The starting design is a 90-residue helical minibinder against ribonuclease H from Actinobacillus succinogenes, an enzyme that cleaves the RNA strand of RNA–DNA hybrids.

Target sequence: MRKQIEIFTDGSCLGNPGVGGIGVVLRYKQHEKTLSKGYFQTTNNRMELRAVIEALNLLKEPCEIILHSDSQYMKNGITQWIFNWKKNNWRASTGKPVKNQDLWIALDSAIQPHTIHWRWVKGHSGHRENEMCDELAKQGAENPTLEDTGYRQD

Starting design: MSEKAKFMRKEFRKIIREVLDAAAKRGPTPMGIIREDTDEEFEDNMDDILLRAGLRPNHRNRDIAREIYGEVSKKVHKEFKAELKAKAKQ

Backbone model:
Amino acid sequence: MRKQIEIFTDGSCLGNPGVGGIGVVLRYKQHEKTLSKGYFQTTNNRMELRAVIEALNLLKEPCEIILHSDSQYMKNGITQWIFNWKKNNWRASTGKPVKNQDLWIALDSAIQPHTIHWRWVKGHSGHRENEMCDELAKQGAENPTLEDTGYRQD
Amino acid sequence: MSEKAKFMRKEFRKIIREVLDAAAKRGPTPMGIIREDTDEEFEDNMDDILLRAGLRPNHRNRDIAREIYGEVSKKVHKEFKAELKAKAKQ
């Protein structure tokens, strides 16, 4: 039987572009693990994607995951856009590369070993773990230490 | 908010038309795929447009922007579909 894990993520950014951060809360039975990281120059959408990628990178084996996110951008990508992106070699109908392609490819790869049950939640719902992730993301953004290596400003 | 909404409608229309016009130049593409591409472009630019409107890109303002975008998107896609039908009769 795979471990059943609950993951909560949030991304934050002080501008577009700007200083950003990620927050993660991972729960397994009575255990809780948190992650906070800050990035010097990024976007909110990149932080939402990266929060999930980094959360999944904490796992050492395939798991059954209930994953909570309030990102409509990620929801649209995972449930709709990604299928045609993969068929079209990651190009939009405009002929341009899909924005944030680097993180979308990483996310698609990171999710494959696991069984993920996505829980798409409304922001500011008052749930403890979502508020913890919001605070962790803000803490990361207040003290950035990382470069978002795939970010291009133009 | 009335002036901010007016600004956002104008910007969202620009985004949608840019995608539609570019897709039309590349040849026939299913309208469902084109709609997905417009929605992606909107999500990529929403926070910039909010900031330019003088609005913080928080959850409430993003929800407002998405509602406005939905209204504009319906109108512009309807206009585009009519343009395609008129062109096909030539």

Helix 2 of the binder supplies most of the interface and presents a strongly acidic face. Its I33, E36 and E40 lie against a target helix bearing W81, N84 and W85, while its D37 hydrogen-bonds to target S93. Further along, binder E41 and D44 meet target K99, binder E43 touches target N45 and Y73, and binder D47, D48 and L51 cover the target loop at G15 and N16.

On one flank, helix 1 rests on the target loop from S93 to G95. On the other, helix 3 places H59 by target D70, G123 and H124, D63 by target K122, and R66 by target Q72. All structures and effects described here are computed predictions, assessed at the binding interface, and none is a measurement.

## Design 1: D44E

D44E, in helix 2, gives a large predicted gain over the starting design. The aspartate only lies against target K99, whereas the glutamate keeps that contact and adds a hydrogen bond to target N100. The extra methylene probably lets the same charged group reach a partner that was too far away. This design becomes the running best.

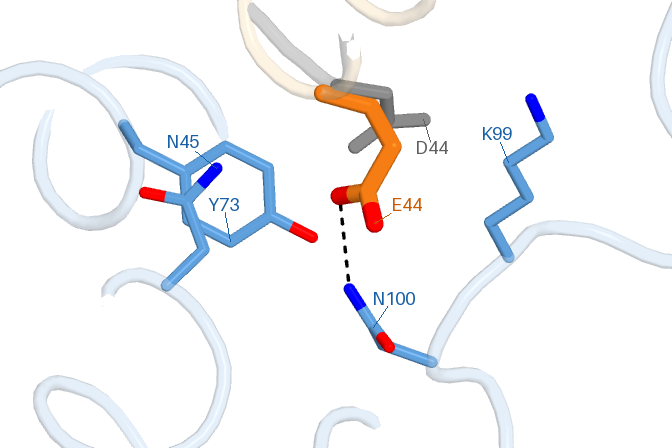
D44E, with the old side chain in gray, the new one in orange, and target N45, Y73, K99 and N100 in blue. Throughout, dashed lines are the polar contacts of just the one model drawn; the text follows the consensus of the predictions, so the two can differ.

## Design 2: E44Q

With E44Q, predicted binding is sharply reduced. Glutamine hydrogen-bonds to target Y73 and the K99 backbone and touches W85, but gives up the bond to N100. In helix 1, binder V19 and A23 also lose contact with target T94 and S93. The new local contacts may come at the cost of how the binder sits overall, and E44 stays.

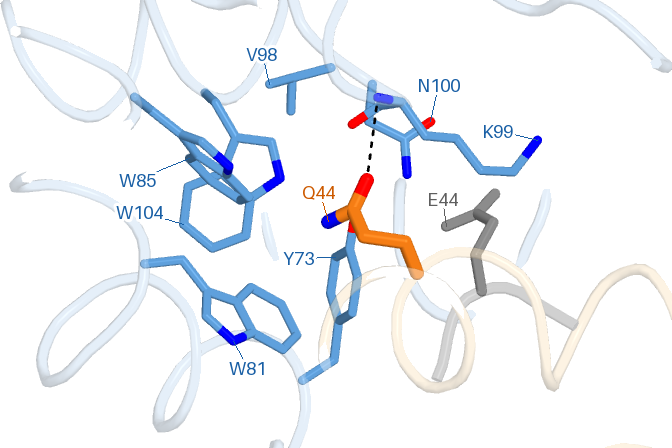
E44Q among target Y73, W85, K99 and N100.

## Design 3: D48E

D48E is predicted to be highly damaging. In the running best, this helix 2 aspartate only grazes target N16, and with glutamate the binder cannot be placed reliably. So light a contact does not explain the loss, but lengthening an acid is evidently no general recipe.

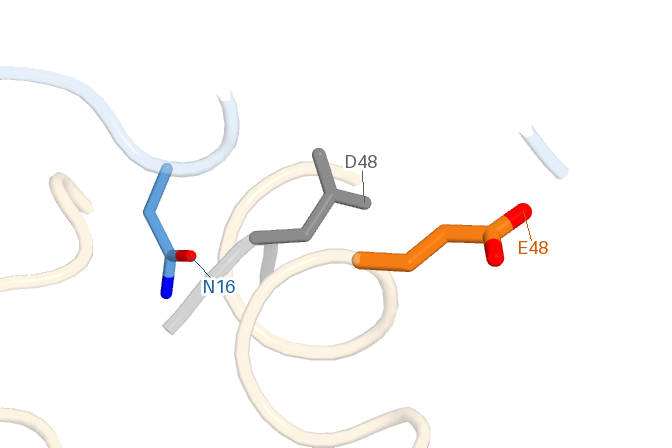
D48E beside target N16.

## Design 4: E44V+A82K

The modelled interface deteriorates greatly with E44V+A82K. The binder adopts a different pose, in which position 44 leaves target K99 and N100 and forms a backbone-to-backbone hydrogen bond with target E32. Binder position 82, in helix 3, has no consistent target contact as either residue. Neither edit can be blamed alone, and the pair is set aside.

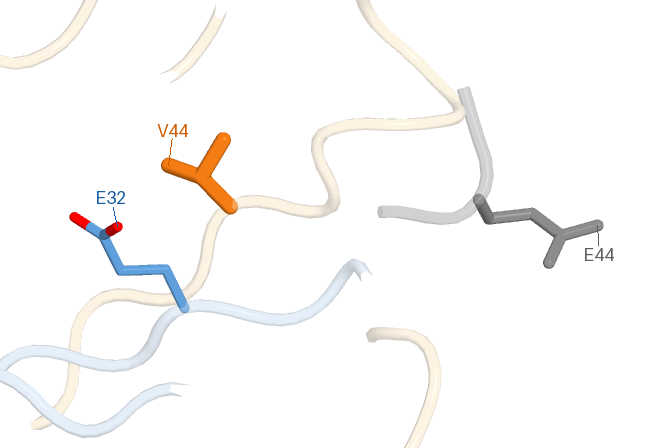
E44V near target E32, with the old binder laid onto the new pose.

## Design 5: E41K+L51F

For E41K+L51F, the predicted effect is strongly negative, and no dependable pose emerges. Before the edits, binder E41 forms a salt bridge with target K99 and binder L51 rests on target G15. A lysine could repel K99, and a phenyl ring could be too bulky against the loop, but this design cannot separate the two.

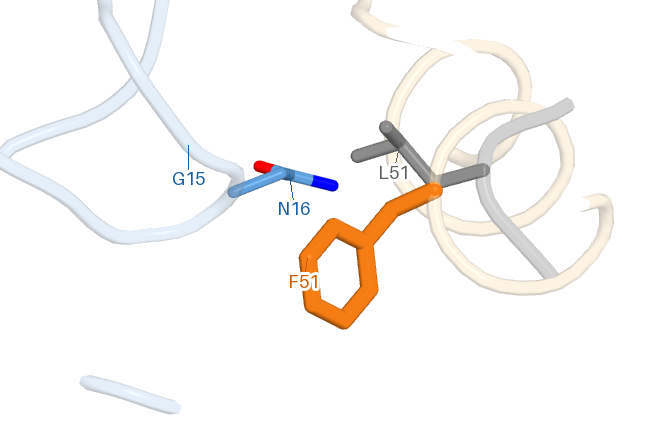
L51F next to target G15 and N16.

## Design 6: E36K

E36K brings a large predicted loss. The glutamate in helix 2 lies against target W81 and hydrogen-bonds to target N84, while the lysine variant has no trustworthy placement. Lysine reverses the charge and cannot accept a hydrogen bond, either of which may matter here.

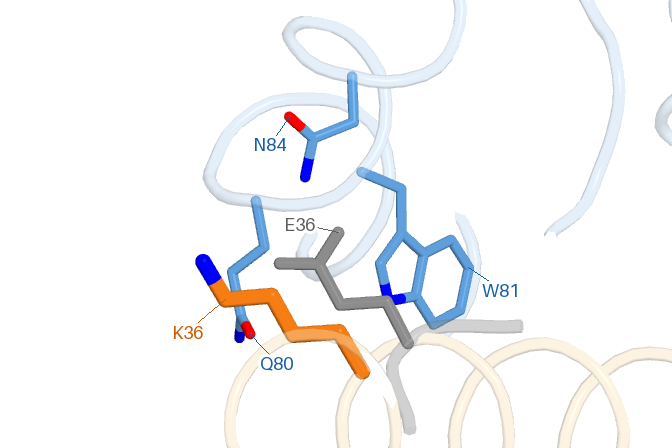
E36K with target Q80, W81 and N84.

## Design 7: R62L

R62L, in helix 3, greatly reduces predicted binding. The arginine only brushes target N44, yet with leucine the binding pose becomes uncertain. Direct contacts do not account for this, though the arginine might help stabilize the binder itself.

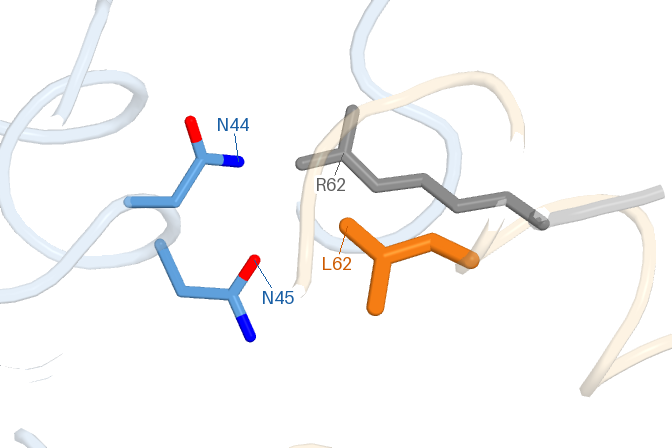
R62L near target N44 and N45.

## Design 8: V19E

V19E is predicted to be very damaging. In the running best, this helix 1 valine sits against target T94, and the variant lacks a reliable pose. A plausible reading is that a charge is poorly accommodated where a small nonpolar side chain meets the loop.

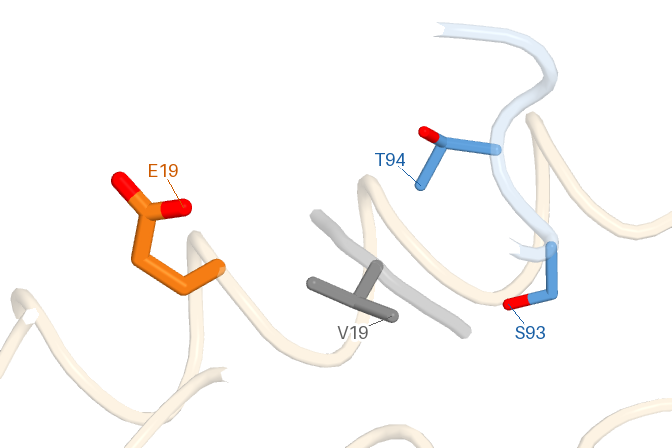
V19E by target S93 and T94, with the variant laid onto the earlier design's pose.

## Design 9: E36V

With E36V, the modelled interface deteriorates markedly. Valine touches target W81 and W85 but cannot keep the hydrogen bond to N84. Elsewhere, binder E44 gains a hydrogen bond to target Y73, and binder V19 leaves target T94. Together with E36K, this suggests that position 36 needs a hydrogen-bond acceptor more than extra nonpolar contact. The running best still carries only D44E.

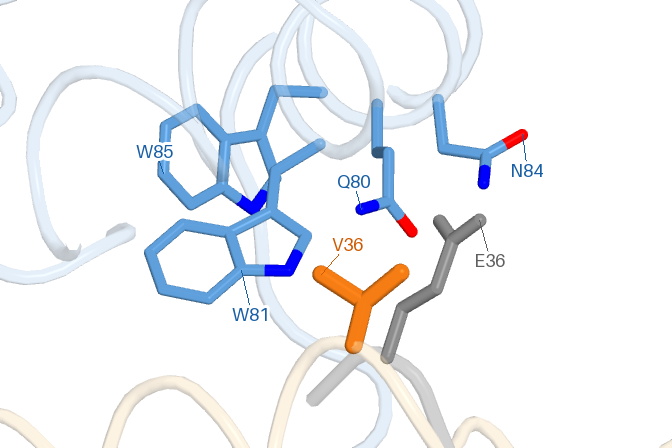
E36V against target Q80, W81, N84 and W85.

## Design 10: E36Q+E44V

E36Q+E44V improves predicted binding. Binder Q36 preserves the contacts with target W81 and N84 and adds a hydrogen bond to the W81 backbone. Binder V44 stays against target K99 without the bond to N100. Binder E40 gains a hydrogen bond to the K99 backbone, while binder V19 loses target T94.

Shedding two charges from a crowded acidic face may help, although neither edit is isolated. E44V also appears in design 4, so its presence alone does not decide the outcome. Both edits are carried forward.

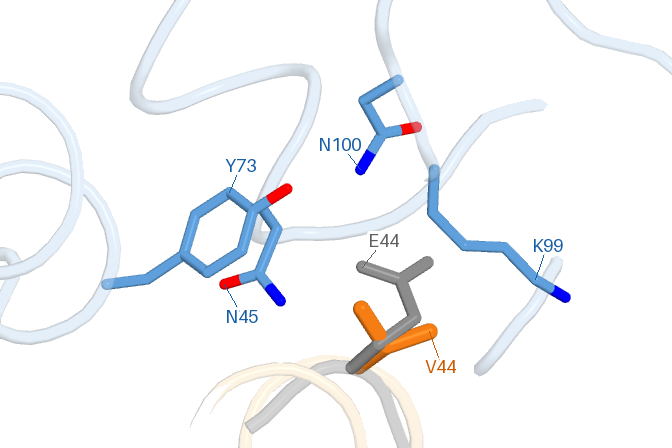
E44V among target N45, Y73, K99 and N100.

## Design 11: E40H

The predicted effect of E40H is strongly positive. The glutamate lies against target W81 and W85 and bonds to the K99 backbone. Histidine remains in contact with all three residues, loses that bond, and both touches and hydrogen-bonds to target Y73. Binder V19 also regains target T94.

An imidazole ring probably suits this aromatic patch because it offers a flat surface and a polar edge without burying a carboxylate. E40H joins E36Q and V44 in the running best.

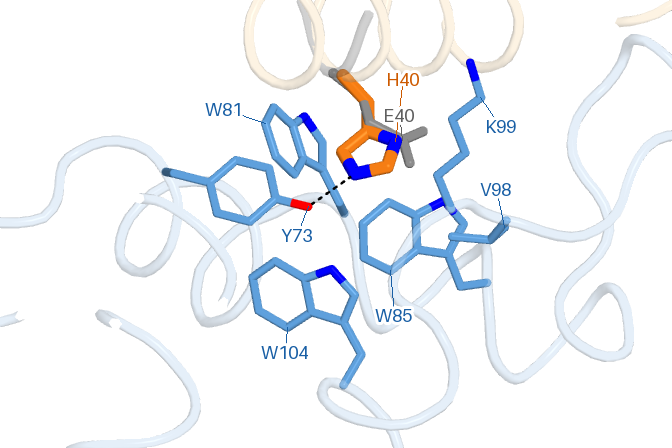
E40H surrounded by target Y73, W81, W85 and K99.

## Design 12: D48N

D48N leaves predicted binding essentially unchanged. Asparagine keeps the aspartate's contact with target N16 and adds a hydrogen bond to its backbone, without evident benefit. Compared with D48E, albeit on an earlier background, this suggests that length matters more than charge here. The running best retains D48.

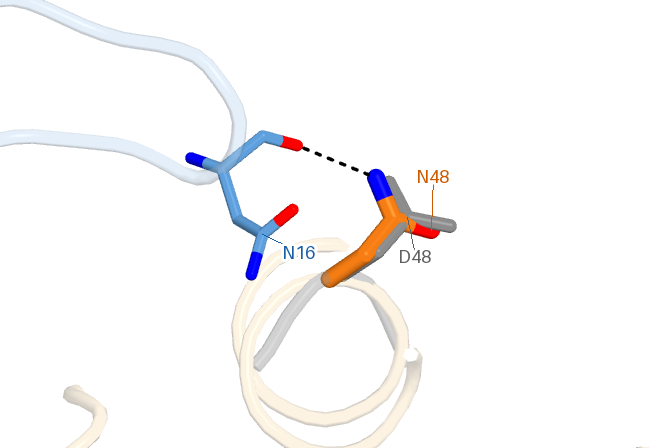
D48N beside target N16.

## Design 13: Q36G+V44D

Q36G+V44D produces a predicted loss. Glycine bonds to target W81 through its backbone but has no side chain to reach N84. Aspartate exchanges the valine's contacts with target Y73 and K99 for a salt bridge to K99, and binder I33 comes against target N84. Lost packing or glycine's weak helix propensity may outweigh the new charge pair. Neither edit is kept.

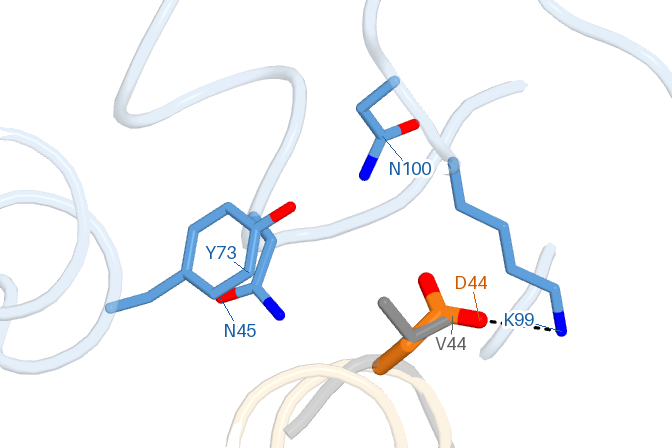
V44D with target N45, Y73, K99 and N100.

## Design 14: I34L+Q36E

I34L+Q36E is predicted to be tolerated, with no clear gain. Either residue at binder position 34 merely skims target S93. Glutamate at 36 meets target W81 and N84 as glutamine does, and binder I33 gains contact with N84. Acid and amide appear similarly suitable in this background, and the running best stands.

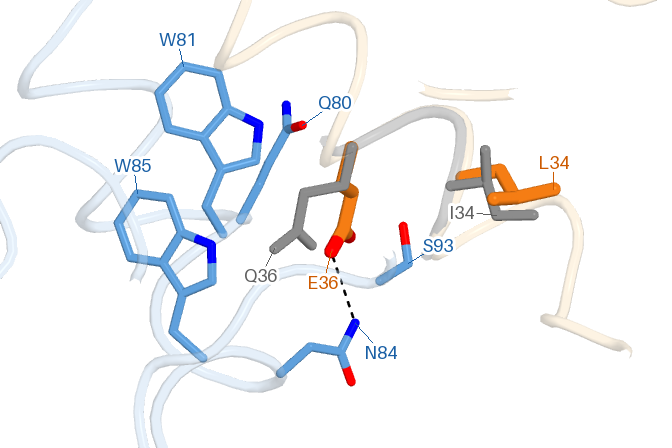
I34L+Q36E near target W81, N84, W85 and S93.

## Design 15: A22N

The predicted effect of A22N is neutral. Alanine and asparagine both rest against target T94 from helix 1, so there seems to be room for a larger polar side chain but no new partner for it. A22 stays.

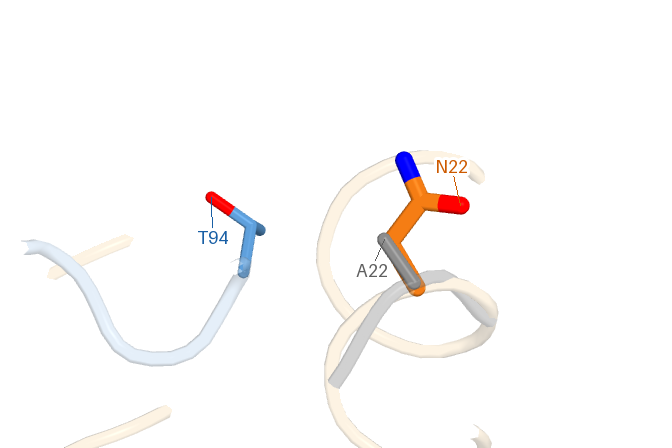
A22N next to target T94.

## Design 16: N45S

With N45S in the binder's helix 2, the modelled interface holds about level. Asparagine makes only glancing contact with target N16 and K99, and serine keeps just the first. The position looks peripheral, and the edit is not adopted.

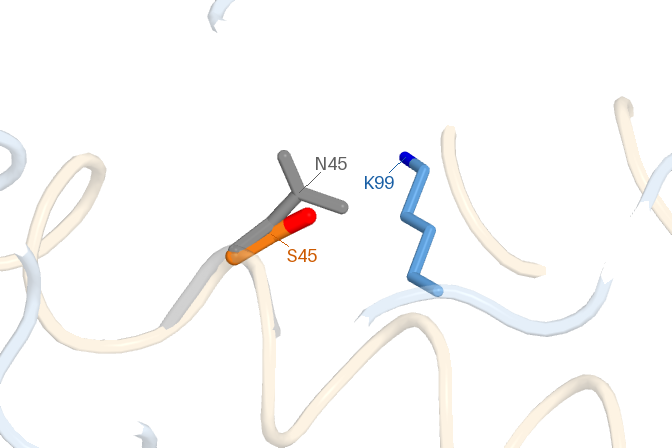
Binder N45S near target K99.

## Design 17: R26A

After R26A, predicted binding is about the same. The helix 1 arginine lies along target T94 and G95, whereas alanine scarcely reaches that loop. Binder T29 and I33 pick up contacts with target S93 and N84, respectively, which may compensate. The running best keeps R26.

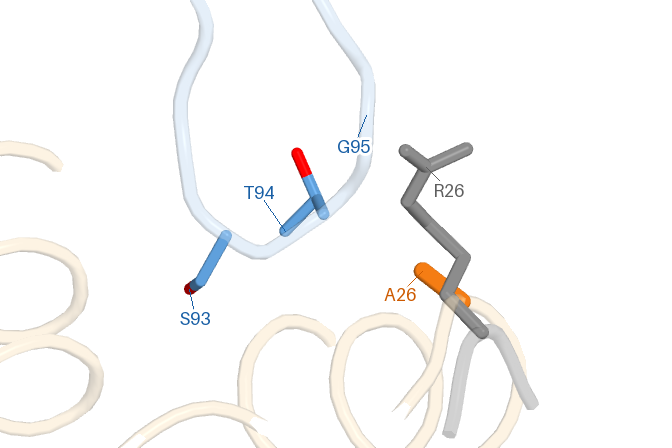
R26A alongside target S93, T94 and G95.

## Design 18: R26L+Q36E

R26L+Q36E yields neither a predicted gain nor a loss. Leucine holds on to target T94 but not G95. Glutamate retains the contacts with target W81 and N84 and also touches Q80, while binder I33 meets N84. This fits the earlier tolerance of R26A and Q36E, and the running best is not replaced.

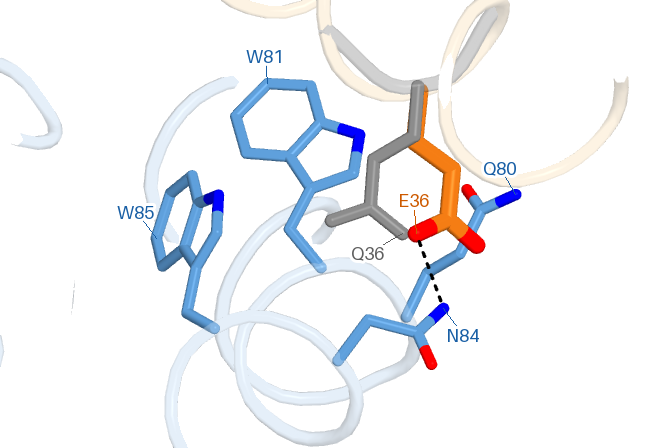
Q36E against target Q80, W81, N84 and W85.

## What the predictions favor

The best design overall is design 11, which differs from the start by E36Q+E40H+D44V. Its predicted binding is greatly improved, and its interface is modelled with confidence.

Final sequence: MSEKAKFMRKEFRKIIREVLDAAAKRGPTPMGIIRQDTDHEFEVNMDDILLRAGLRPNHRNRDIAREIYGEVSKKVHKEFKAELKAKAKQ

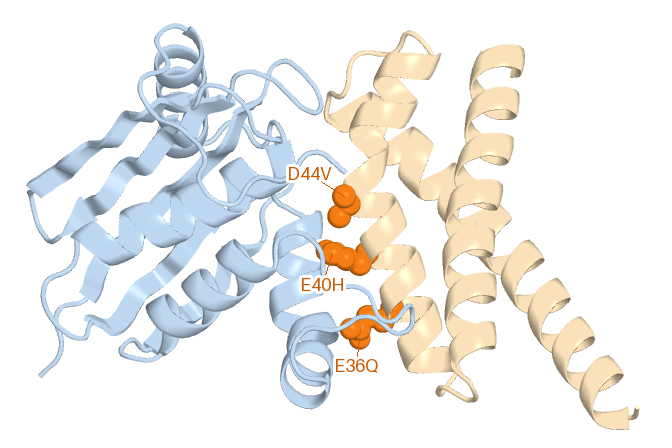
The whole final complex, with the target in pale blue, the binder in pale orange and the side chains that differ from the start as orange spheres.

The predictions favor a binder whose helix 2 fits the target surface formed by Y73, W81, N84, W85 and K99. Histidine at binder position 40 is well supported by a single edit and sets a polar ring among the target's aromatics. Position 36 does best with glutamine or glutamate, which can lie on target W81 while bonding to N84. Lysine and valine are disfavored there, as perhaps is glycine.

Binder position 44 depends on context. Alongside E36 and E40, glutamate is strongly preferred to aspartate or glutamine. Valine serves well together with E36Q, but is never tested as a lone edit.

Around this core, the best model retains binder D37 on target S93, binder E41 on target K99, binder L51 on target G15 and binder H59 on target D70, although their separate contributions are untested. The predictions favor keeping a small nonpolar residue at binder position 19, a short polar one at 48 and arginine at 62, and avoiding V19E, D48E, R62L and the pairs E41K+L51F and E44V+A82K. Binder positions 22, 26, 34 and 45 accept the replacements tried without benefit. An added hydrogen bond or salt bridge does not by itself improve predicted binding, which appears to depend more on fitting the aromatic patch while leaving the rest of the binder seated.